# Mutating a minibinder against the UEV domain of TSG101

The surface covered by this binder is formed from neighbouring helices and an adjoining loop on the UEV domain of human tumor susceptibility gene 101 protein (TSG101). The helices expose leucine and valine side chains among polar groups, while the loop offers charged residues and accessible backbone. The binder is a small protein of 78 residues.

Target sequence: AVSESQLKKMVSKYKYRDLTVRETVNVITLYKDLKPVLDSYVFNDGSSRELMNLTGTIPVPYRGNTYNIPICLWLLDTYPYNPPICFVKPTSSMTIKTGKHVDANGKIYLPYLHEWKHPQSDLLGLIQVMIVVFGDEPPVFSRP

Starting binder sequence: MKIEIPEDVESAKAFEFQGILSIVMRTKKGKVYMRSYLASQVPDEKLRIKKGEIISGRKKFKSSEEYKEFILKIYNLQ

Folding the sequences together gives this model.
């Protein structure tokens, strides 16, 4: 398991380190299949930065069963003042179901993200909304 | 830990489901926001301390259906 001190090292270059660590601890405490990962994020202009993401699965109830939906939440180095960049990350056994909340590349669009405002918005709140929305409109389906 | 309610918030209520405490905030302009905490880390007395207002109630949802309706209502108001 990733310790709080390891998280502090991962976000050492973040502008709001303590806030980012606090929210990340809350998330990984409740969602055991999400893991913090430090990796290179490439922006649309071709520039890149080492950013922490939370990658793994979240448990989504759908029609009486629970499905483990793979996601990746990138935290910008200005987090929490800017929202995470969120993706559905299908495995080889599933495909993205595009719709108003998920595009063909897997990027997630939600009013919660569009209207993001610190301190009224946070990662736990976002994940709660994702779970309910995806339980209503699943973002993936099994490959034939 | 102290819970701070932003200046533009007109009212706030607390809801709890499966170990997560959510504080739903409504602004004077009608926007609705939701901030969440680990419920074990927010005792009832901390919900009563803000800028002269008391966060009233701590409703605990026991039904996933009732909770889904609550979240979808917030989602549709954003």
């Amino acid at each position: 398991a990733v310790s709080e001190s390891q998280l502090k090292k991962m976000v050492s270059k973040y502008k709001y380190r303590d806030l980012t660590v606090r929210e990340t601890v809350n998330v990984i405490t409740l969602y055991k299949d999400l893991k913090p990962v430090l990796d290179s994020y490439v922006f649309n202009d071709g520039s890149s930065r080492e950013l922490m993401n939370l990658t793994g699965t979240i448990p989504v109830p759908y029609r009486g069963n629970t499905y483990n939906i793979p996601i990746c939440l990138w935290l910008l180095d200005t987090y929490p003042y800017n929202p995470p960049i969120c993706f559905v990350k299908p495995t080889s056994s599933m495909t993205i179901k595009t719709g108003k909340h998920v595009d063909a590349n897997g990027k997630i669009y939600l009013p919660y993200l569009h209207e993001w405002k610190h301190p009224q918005s946070d990662l736990l709140g976002l994940i709660q909304v994702m779970i309910v929305v995806f339980g209503d409109e699943p973002p993936v389906f099994s490959r034939p | 830990m102290k819970i701070e309610i932003p200046e533009d918030v007109e009212s706030a209520k607390a809801f709890e489901f499966q170990g997560i405490l959510s504080i739903v905030m409504r602004t004077k302009k009608g926007k609705v926001y939701m901030r969440s905490y680990l419920a074990s880390q927010v005792p009832d007395e901390k919900l009563r301390i803000k800028k002269g207002e008391i966060i009233s109630g701590r409703k605990k949802f026991k039904s996933s259906e009732e909770y889904k309706e609550f979240i979808l209502k917030i989602y549709n108001l954003q």

Target residues are labelled as such throughout, and all others belong to the binder. Initially, the binder's third strand lies along the loop spanning target K117 to D122, and its second helix rests against target V129, V132 and V133.

All structures here are computer models, and every effect on binding is predicted from them rather than measured. Each mutant is made from, and compared with, the best design so far, called the reference.

## K68->M

Set against the starting design, the K68->M mutant is predicted to be a weaker binder. K68, in the second helix, lies against target V132. Methionine keeps a long, flexible side chain but removes the positive charge. The mutant cannot be placed reliably on the target, so its contacts offer no explanation. K68 stays.

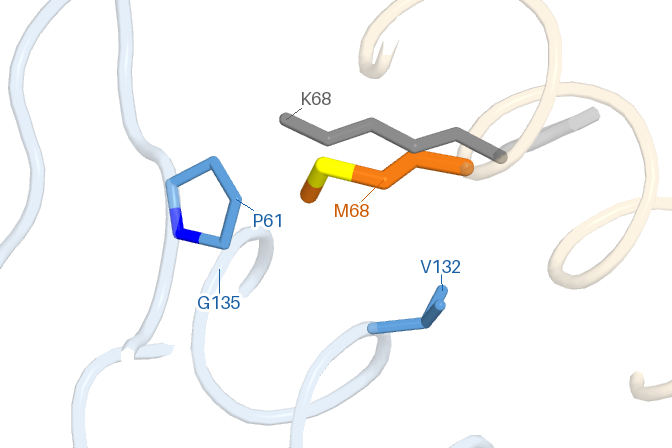
K68->M near target P61, V132 and G135, with the old side chain gray, the new one orange and target residues blue. In every panel, a dashed line is a polar contact in that particular model; only those that persist from model to model count as bonds in the text.

## L72->Y

The L72->Y mutant is compared with the reference, and its computed binding is inferior. Tyrosine preserves this helix position's contact with target V132 and adds a hydrogen bond to target D136. However, the binder shifts: D8 loses its salt bridge to target K117, and P6 and M25 leave target Q120. Accommodating the larger ring may cost more elsewhere than it gains locally, and leucine is retained.

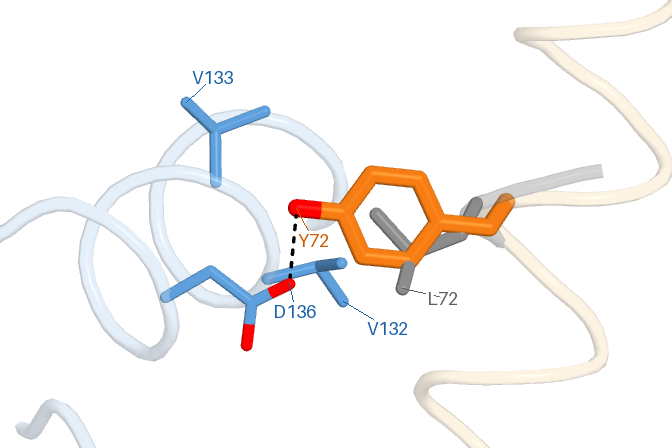
L72->Y beside target V132, V133 and D136.

## Y75->Q

The Y75->Q mutation is expected to leave the binder better able to bind the target. Tyrosine, in the second helix, hydrogen bonds to target H101 and touches target P111, V129 and V133. The slimmer, more flexible glutamine keeps only the contact with target P111. Lost contacts do not explain a gain, although the tyrosine may have been an awkward fit. This mutant becomes the reference.

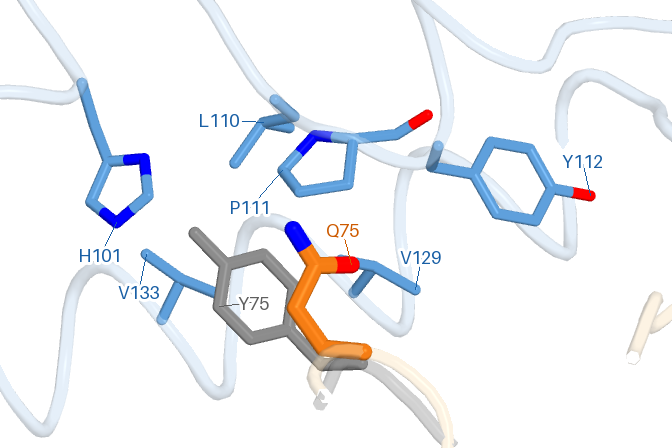
Y75->Q among target H101, P111, Y112, V129 and V133.

## Y67->L and Q75->Y

Introduced together, Y67->L and Q75->Y are predicted to impair binding severely. Leucine at helix position 67 touches target Q128 and V132, but cannot reproduce tyrosine's hydrogen bond to the former. The restored Y75 leans on target Y112, while P6 and D8 lose their hold on the target loop. Reversing a favourable mutation probably contributes, but the share due to Y67->L is not isolated. Neither is kept.

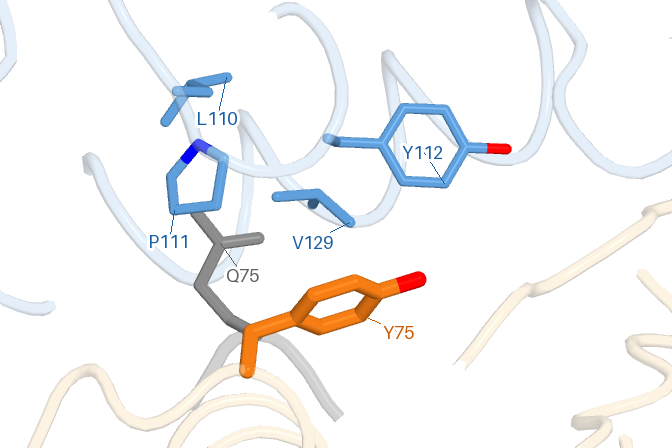
Q75->Y with target L110, P111, Y112 and V129.

## Q78->Y

The affinity of the Q78->Y mutant is estimated to be lower than that of the reference. Q78, the binder's last residue, rests against target Y112. Tyrosine spreads further, also reaching target P111 and E115. The broader contact does not account for the poorer result, and glutamine remains.

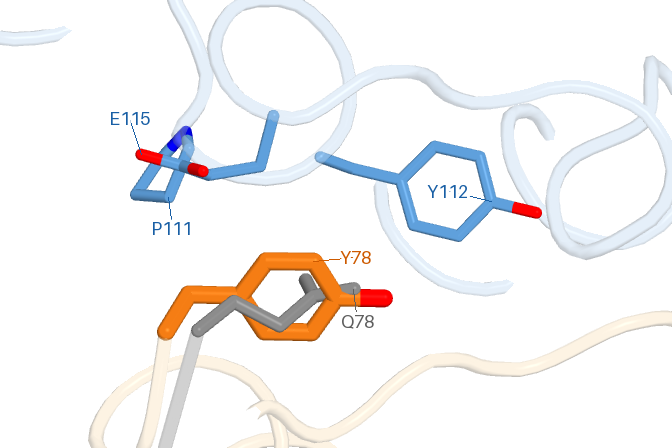
Q78->Y alongside target P111, Y112 and E115.

## I54->L

The binder bearing I54->L is predicted to hold the target about as well as the reference does. Neither side chain makes a lasting target contact from this loop position, so exchanging one hydrophobic isomer for another plausibly goes unnoticed at the interface. The reference is unchanged.

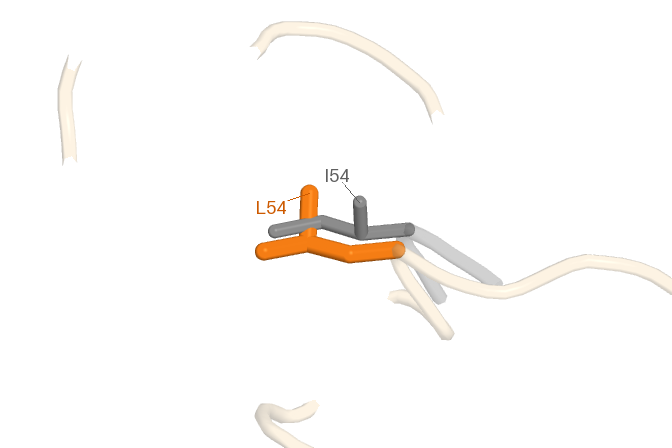
I54->L, with no target residue near enough to be drawn.

## I71->V

Relative to the reference, the I71->V mutant is modelled as a weaker binder. Both side chains project from the second helix onto target V129 and V132. Valine is one carbon smaller, so it may fill this hydrophobic space less completely even though its partners are the same. The mutation is dropped.

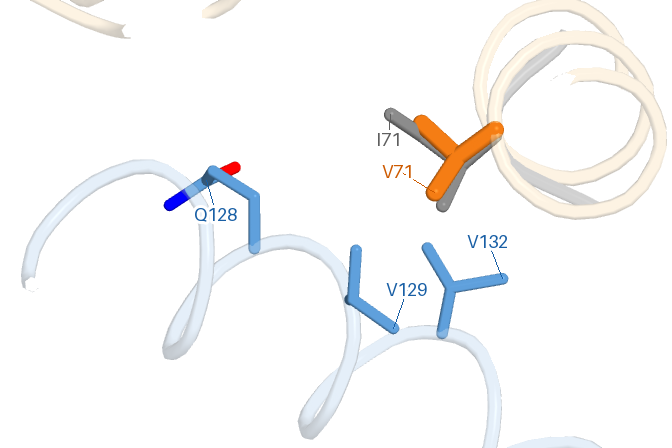
I71->V facing target Q128, V129 and V132.

## R35->V

When the R35->V mutant is set against the reference, their predicted binding is essentially indistinguishable. From the third strand, arginine forms salt bridges with target E23 and D122 and a hydrogen bond to the backbone of target P119. Valine instead lies against target Q120, S121 and D122, and neighbouring M34 gains a backbone-to-backbone hydrogen bond with target Q120. This fit along the loop may offset the lost charge pairing. The reference keeps R35.

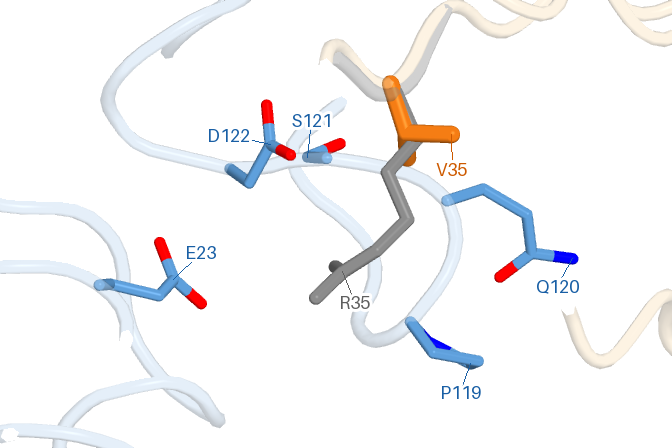
R35->V with target E23 and target P119 to D122.

## P6->T and Q75->E

Together, P6->T and Q75->E are expected to leave the binder about as able to bind as before. Threonine keeps proline's contacts with target P119 and Q120 and adds a hydrogen bond to the latter. Glutamate reaches target V129 and hydrogen bonds to the backbone of target Y112, a residue that Q78 no longer touches. The mutations could each be neutral or could cancel, and neither is adopted.

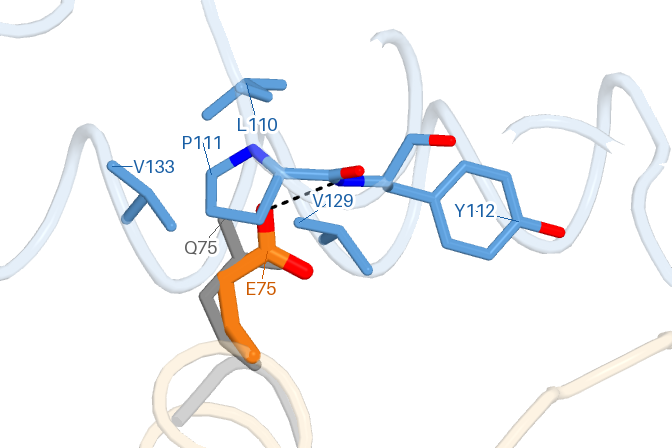
Q75->E among target L110, P111, Y112, V129 and V133.

## Q75->F

Introduced alone, Q75->F has no appreciable effect on predicted binding. Phenylalanine exchanges contact with target P111 for target Y112 and V129, while K31 loses its salt bridge to target E115. An aromatic ring thus appears tolerable here, suggesting that tyrosine's disadvantage involves its additional hydroxyl group. Q75 is retained.

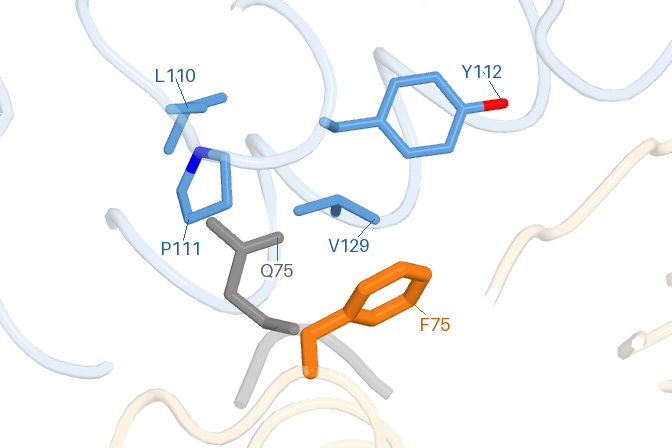
Q75->F near target L110, P111, Y112 and V129.

## S36->T

The estimated affinity of the S36->T mutant is close to that of the reference. Serine, in the third strand, touches target L124 and makes a backbone hydrogen bond to target D122. Threonine preserves both and adds hydrogen bonds to target D122 and the backbone of target G125. There seems to be room for its methyl group, but the added bonds bring no clear benefit, and serine stays.

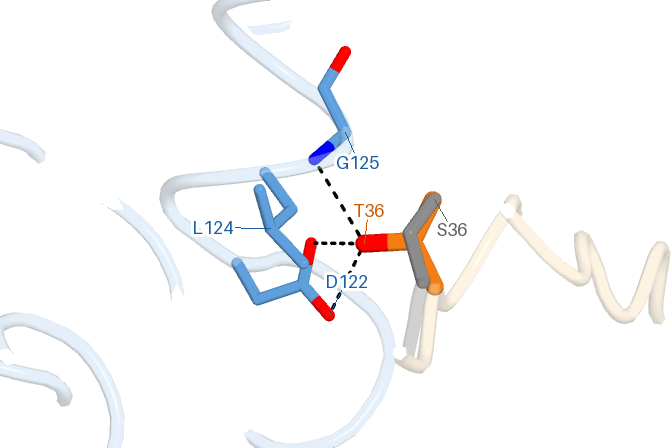
S36->T beside target D122, L124 and G125.

## Y33->A and S36->Q

The binder bearing Y33->A and S36->Q is predicted to stick to the target far less well than the reference. Alanine removes a ring that lies against target K117 and Q120, while glutamine puts a longer side chain beside target D122 and L124. Either could unseat the third strand, but the modelled arrangement is too uncertain to show how. Both are discarded.

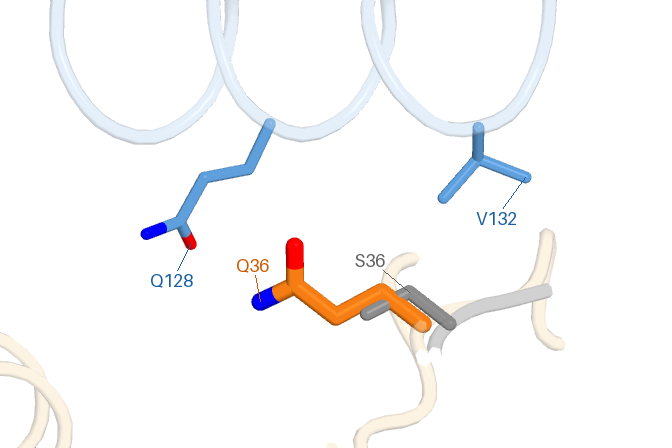
S36->Q with target Q128 and V132, the old binder superimposed on the new pose.

## I55->V

Set against the reference, the I55->V mutant is probably a weaker binder, though the prediction leaves some doubt. Neither loop residue contacts the target consistently. Elsewhere, P6 leaves target P119 and Q120, and R35 trades its salt bridge with target E23 for contact with that pair. An indirect effect through the binder's own packing is possible. I55 is kept.

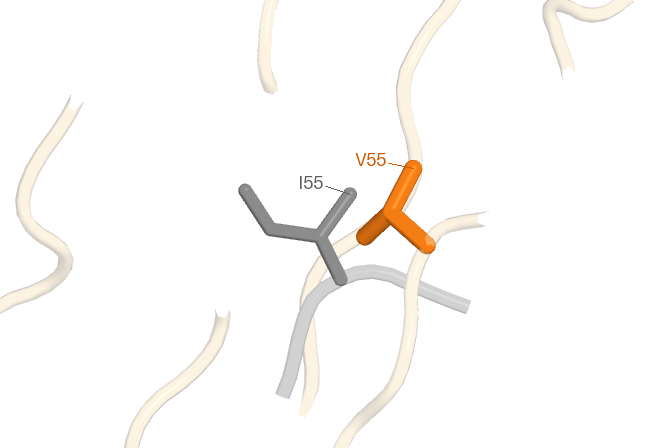
I55->V, with no target residue close enough to appear.

## M34->Q and S36->V

The mutant combining M34->Q and S36->V is compared with the reference, and its computed binding is far inferior. In the reference, these strand positions make backbone hydrogen bonds to target Y112 and D122 and cover target G125 and L124. Glutamine makes position 34 polar, and valine removes the hydroxyl at 36. No dependable bound structure emerges, and the effects cannot be separated. Neither mutation is carried forward.

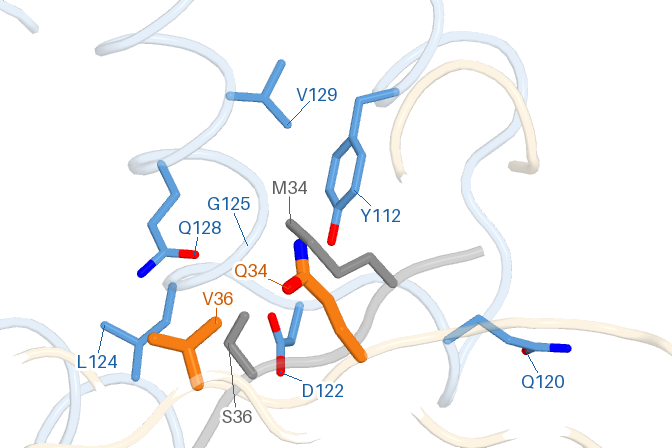
M34->Q and S36->V with target Y112, D122, L124, G125 and their neighbours.

## G19->D and S64->D

The pair G19->D and S64->D is expected to make the binder better able to bind its target. Neither original residue has a stable target contact. D19, in a loop, only grazes target L30, and D64, in the second helix, finds no steady partner. Meanwhile Q78 gains a hydrogen bond to the backbone of target Y112 and a contact with target E115. The benefit may be indirect, through charge or conformation, and cannot be assigned to either aspartate. Both enter the reference.

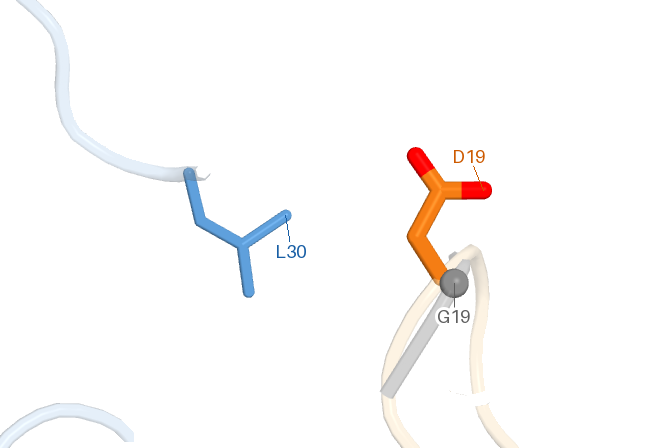
G19->D next to target L30.

## Q78->K

In the new reference, Q78->K is predicted to impair binding. Lysine gives up glutamine's interactions with target Y112 and E115 and settles on no replacement. The salt bridge from K31 to target E115 also disappears. A nearby acidic residue therefore does not guarantee that an added positive charge will pair with it. Q78 stays.

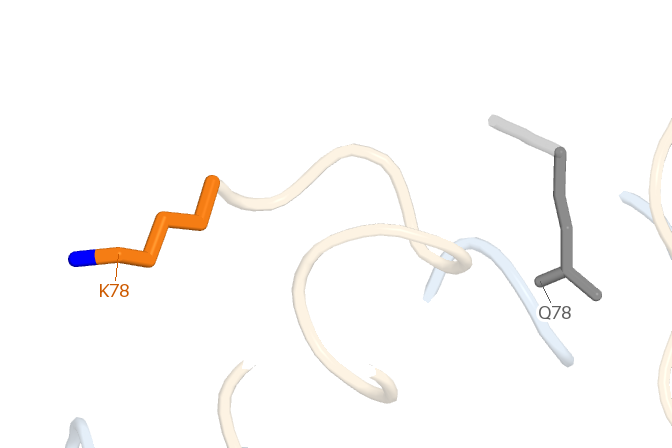
Q78->K, with the old binder superimposed on the new pose and no target residue near enough to draw.

## P6->H

The P6->H mutant's affinity is estimated to be similar to that of the reference. Histidine maintains this loop's contacts with target P119 and Q120 and extends to target K117, which loses its salt bridge with D8. The gains and losses may roughly balance, and proline remains.

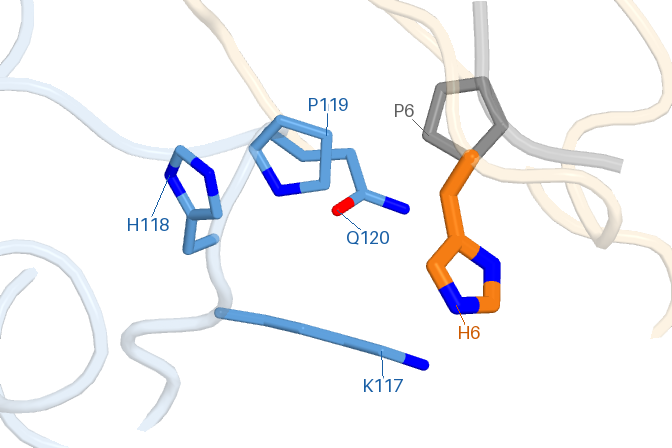
P6->H alongside target K117, H118, P119 and Q120.

## R35->M

By prediction, the binder bearing R35->M probably holds the target less well than the reference. Methionine touches target P119 and Q120 but lacks arginine's salt bridges to target E23 and D122 and its hydrogen bonds to the loop backbone. Charge loss alone is an incomplete explanation, since valine is tolerated in the earlier reference. Valine's preference for strands may offer compensation that methionine lacks. Arginine is kept.

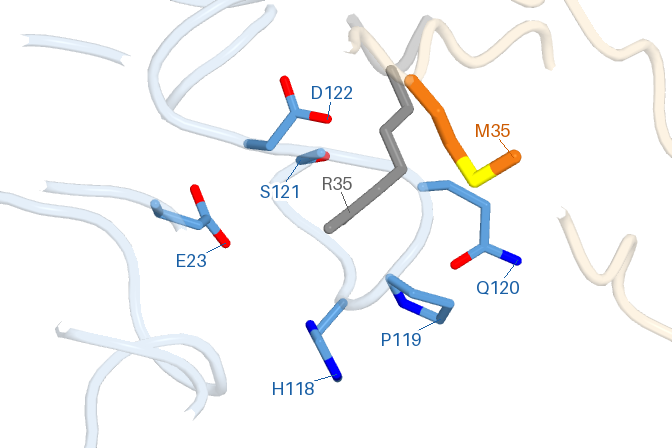
R35->M with target E23 and target H118 to D122.

## I71->L

Set against the reference, the I71->L mutant is predicted to be a stronger binder. Leucine stays on target V132 but exchanges target V129 for target Q128, and Q75 gains contact with target V133. Some interactions are lost, including the salt bridge from R35 to target D122. Taken with the valine result, this suggests that the site prefers the larger volume, with the branch further from the backbone. Leucine's greater helix propensity may also help. The mutation is kept.

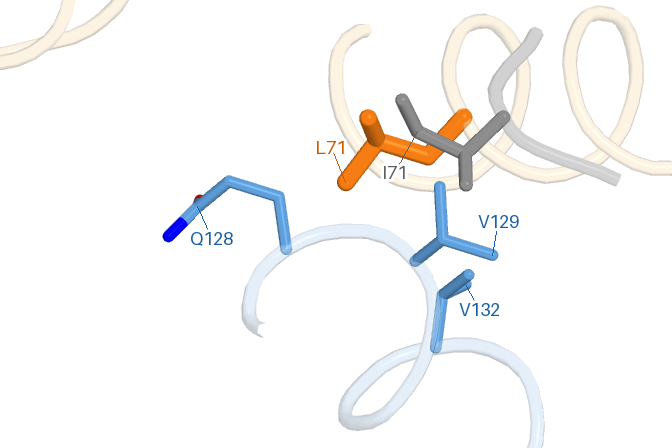
I71->L facing target Q128, V129 and V132.

## What this target wants from a binder

The best design carries G19->D, S64->D, I71->L and Y75->Q. It is predicted to bind far better than the starting design, and its interface is modelled with confidence.

Final binder sequence: MKIEIPEDVESAKAFEFQDILSIVMRTKKGKVYMRSYLASQVPDEKLRIKKGEIISGRKKFKSDEEYKEFLLKIQNLQ

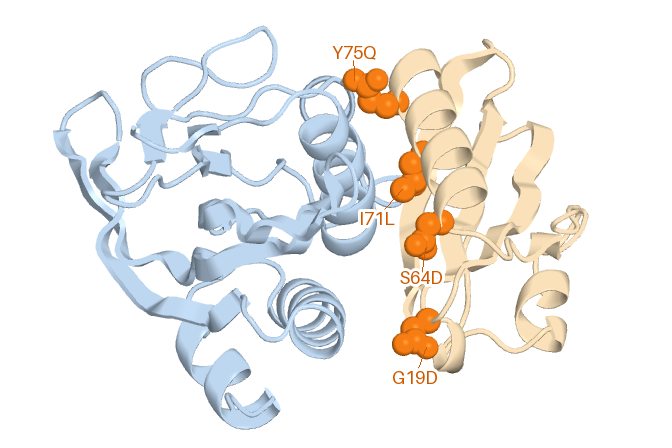
The final complex, with the target pale blue, the binder pale orange and side chains that differ from the start as orange spheres.

The predictions favour a strand fitted closely along target K117 to D122. Y33 supplies an aromatic face, M34 and S36 supply backbone hydrogen bonds, and a small hydroxyl-bearing side chain suits position 36. Position 35 accepts arginine or valine, with methionine probably poorer. Around the strand, D8 and K31 pair with target K117 and E115, while I20 and L38 cover target L30.

In the second helix, the predictions favour leucines at 71 and 72 against target V132, accompanied by Y67 bonding to target Q128 and K68 pairing with target D136. Glutamine or phenylalanine suits position 75, glutamine suits 78, and aspartates at 19 and 64 are favoured as a pair.

They disfavour methionine at 68, valine at 71, lysine at 78, tyrosine at 72, 75 or 78, and both double mutations of the third strand. Since those tyrosines all reach more of the target yet fare worse, a side chain that fits the existing interface appears more useful here than one that simply touches more of it.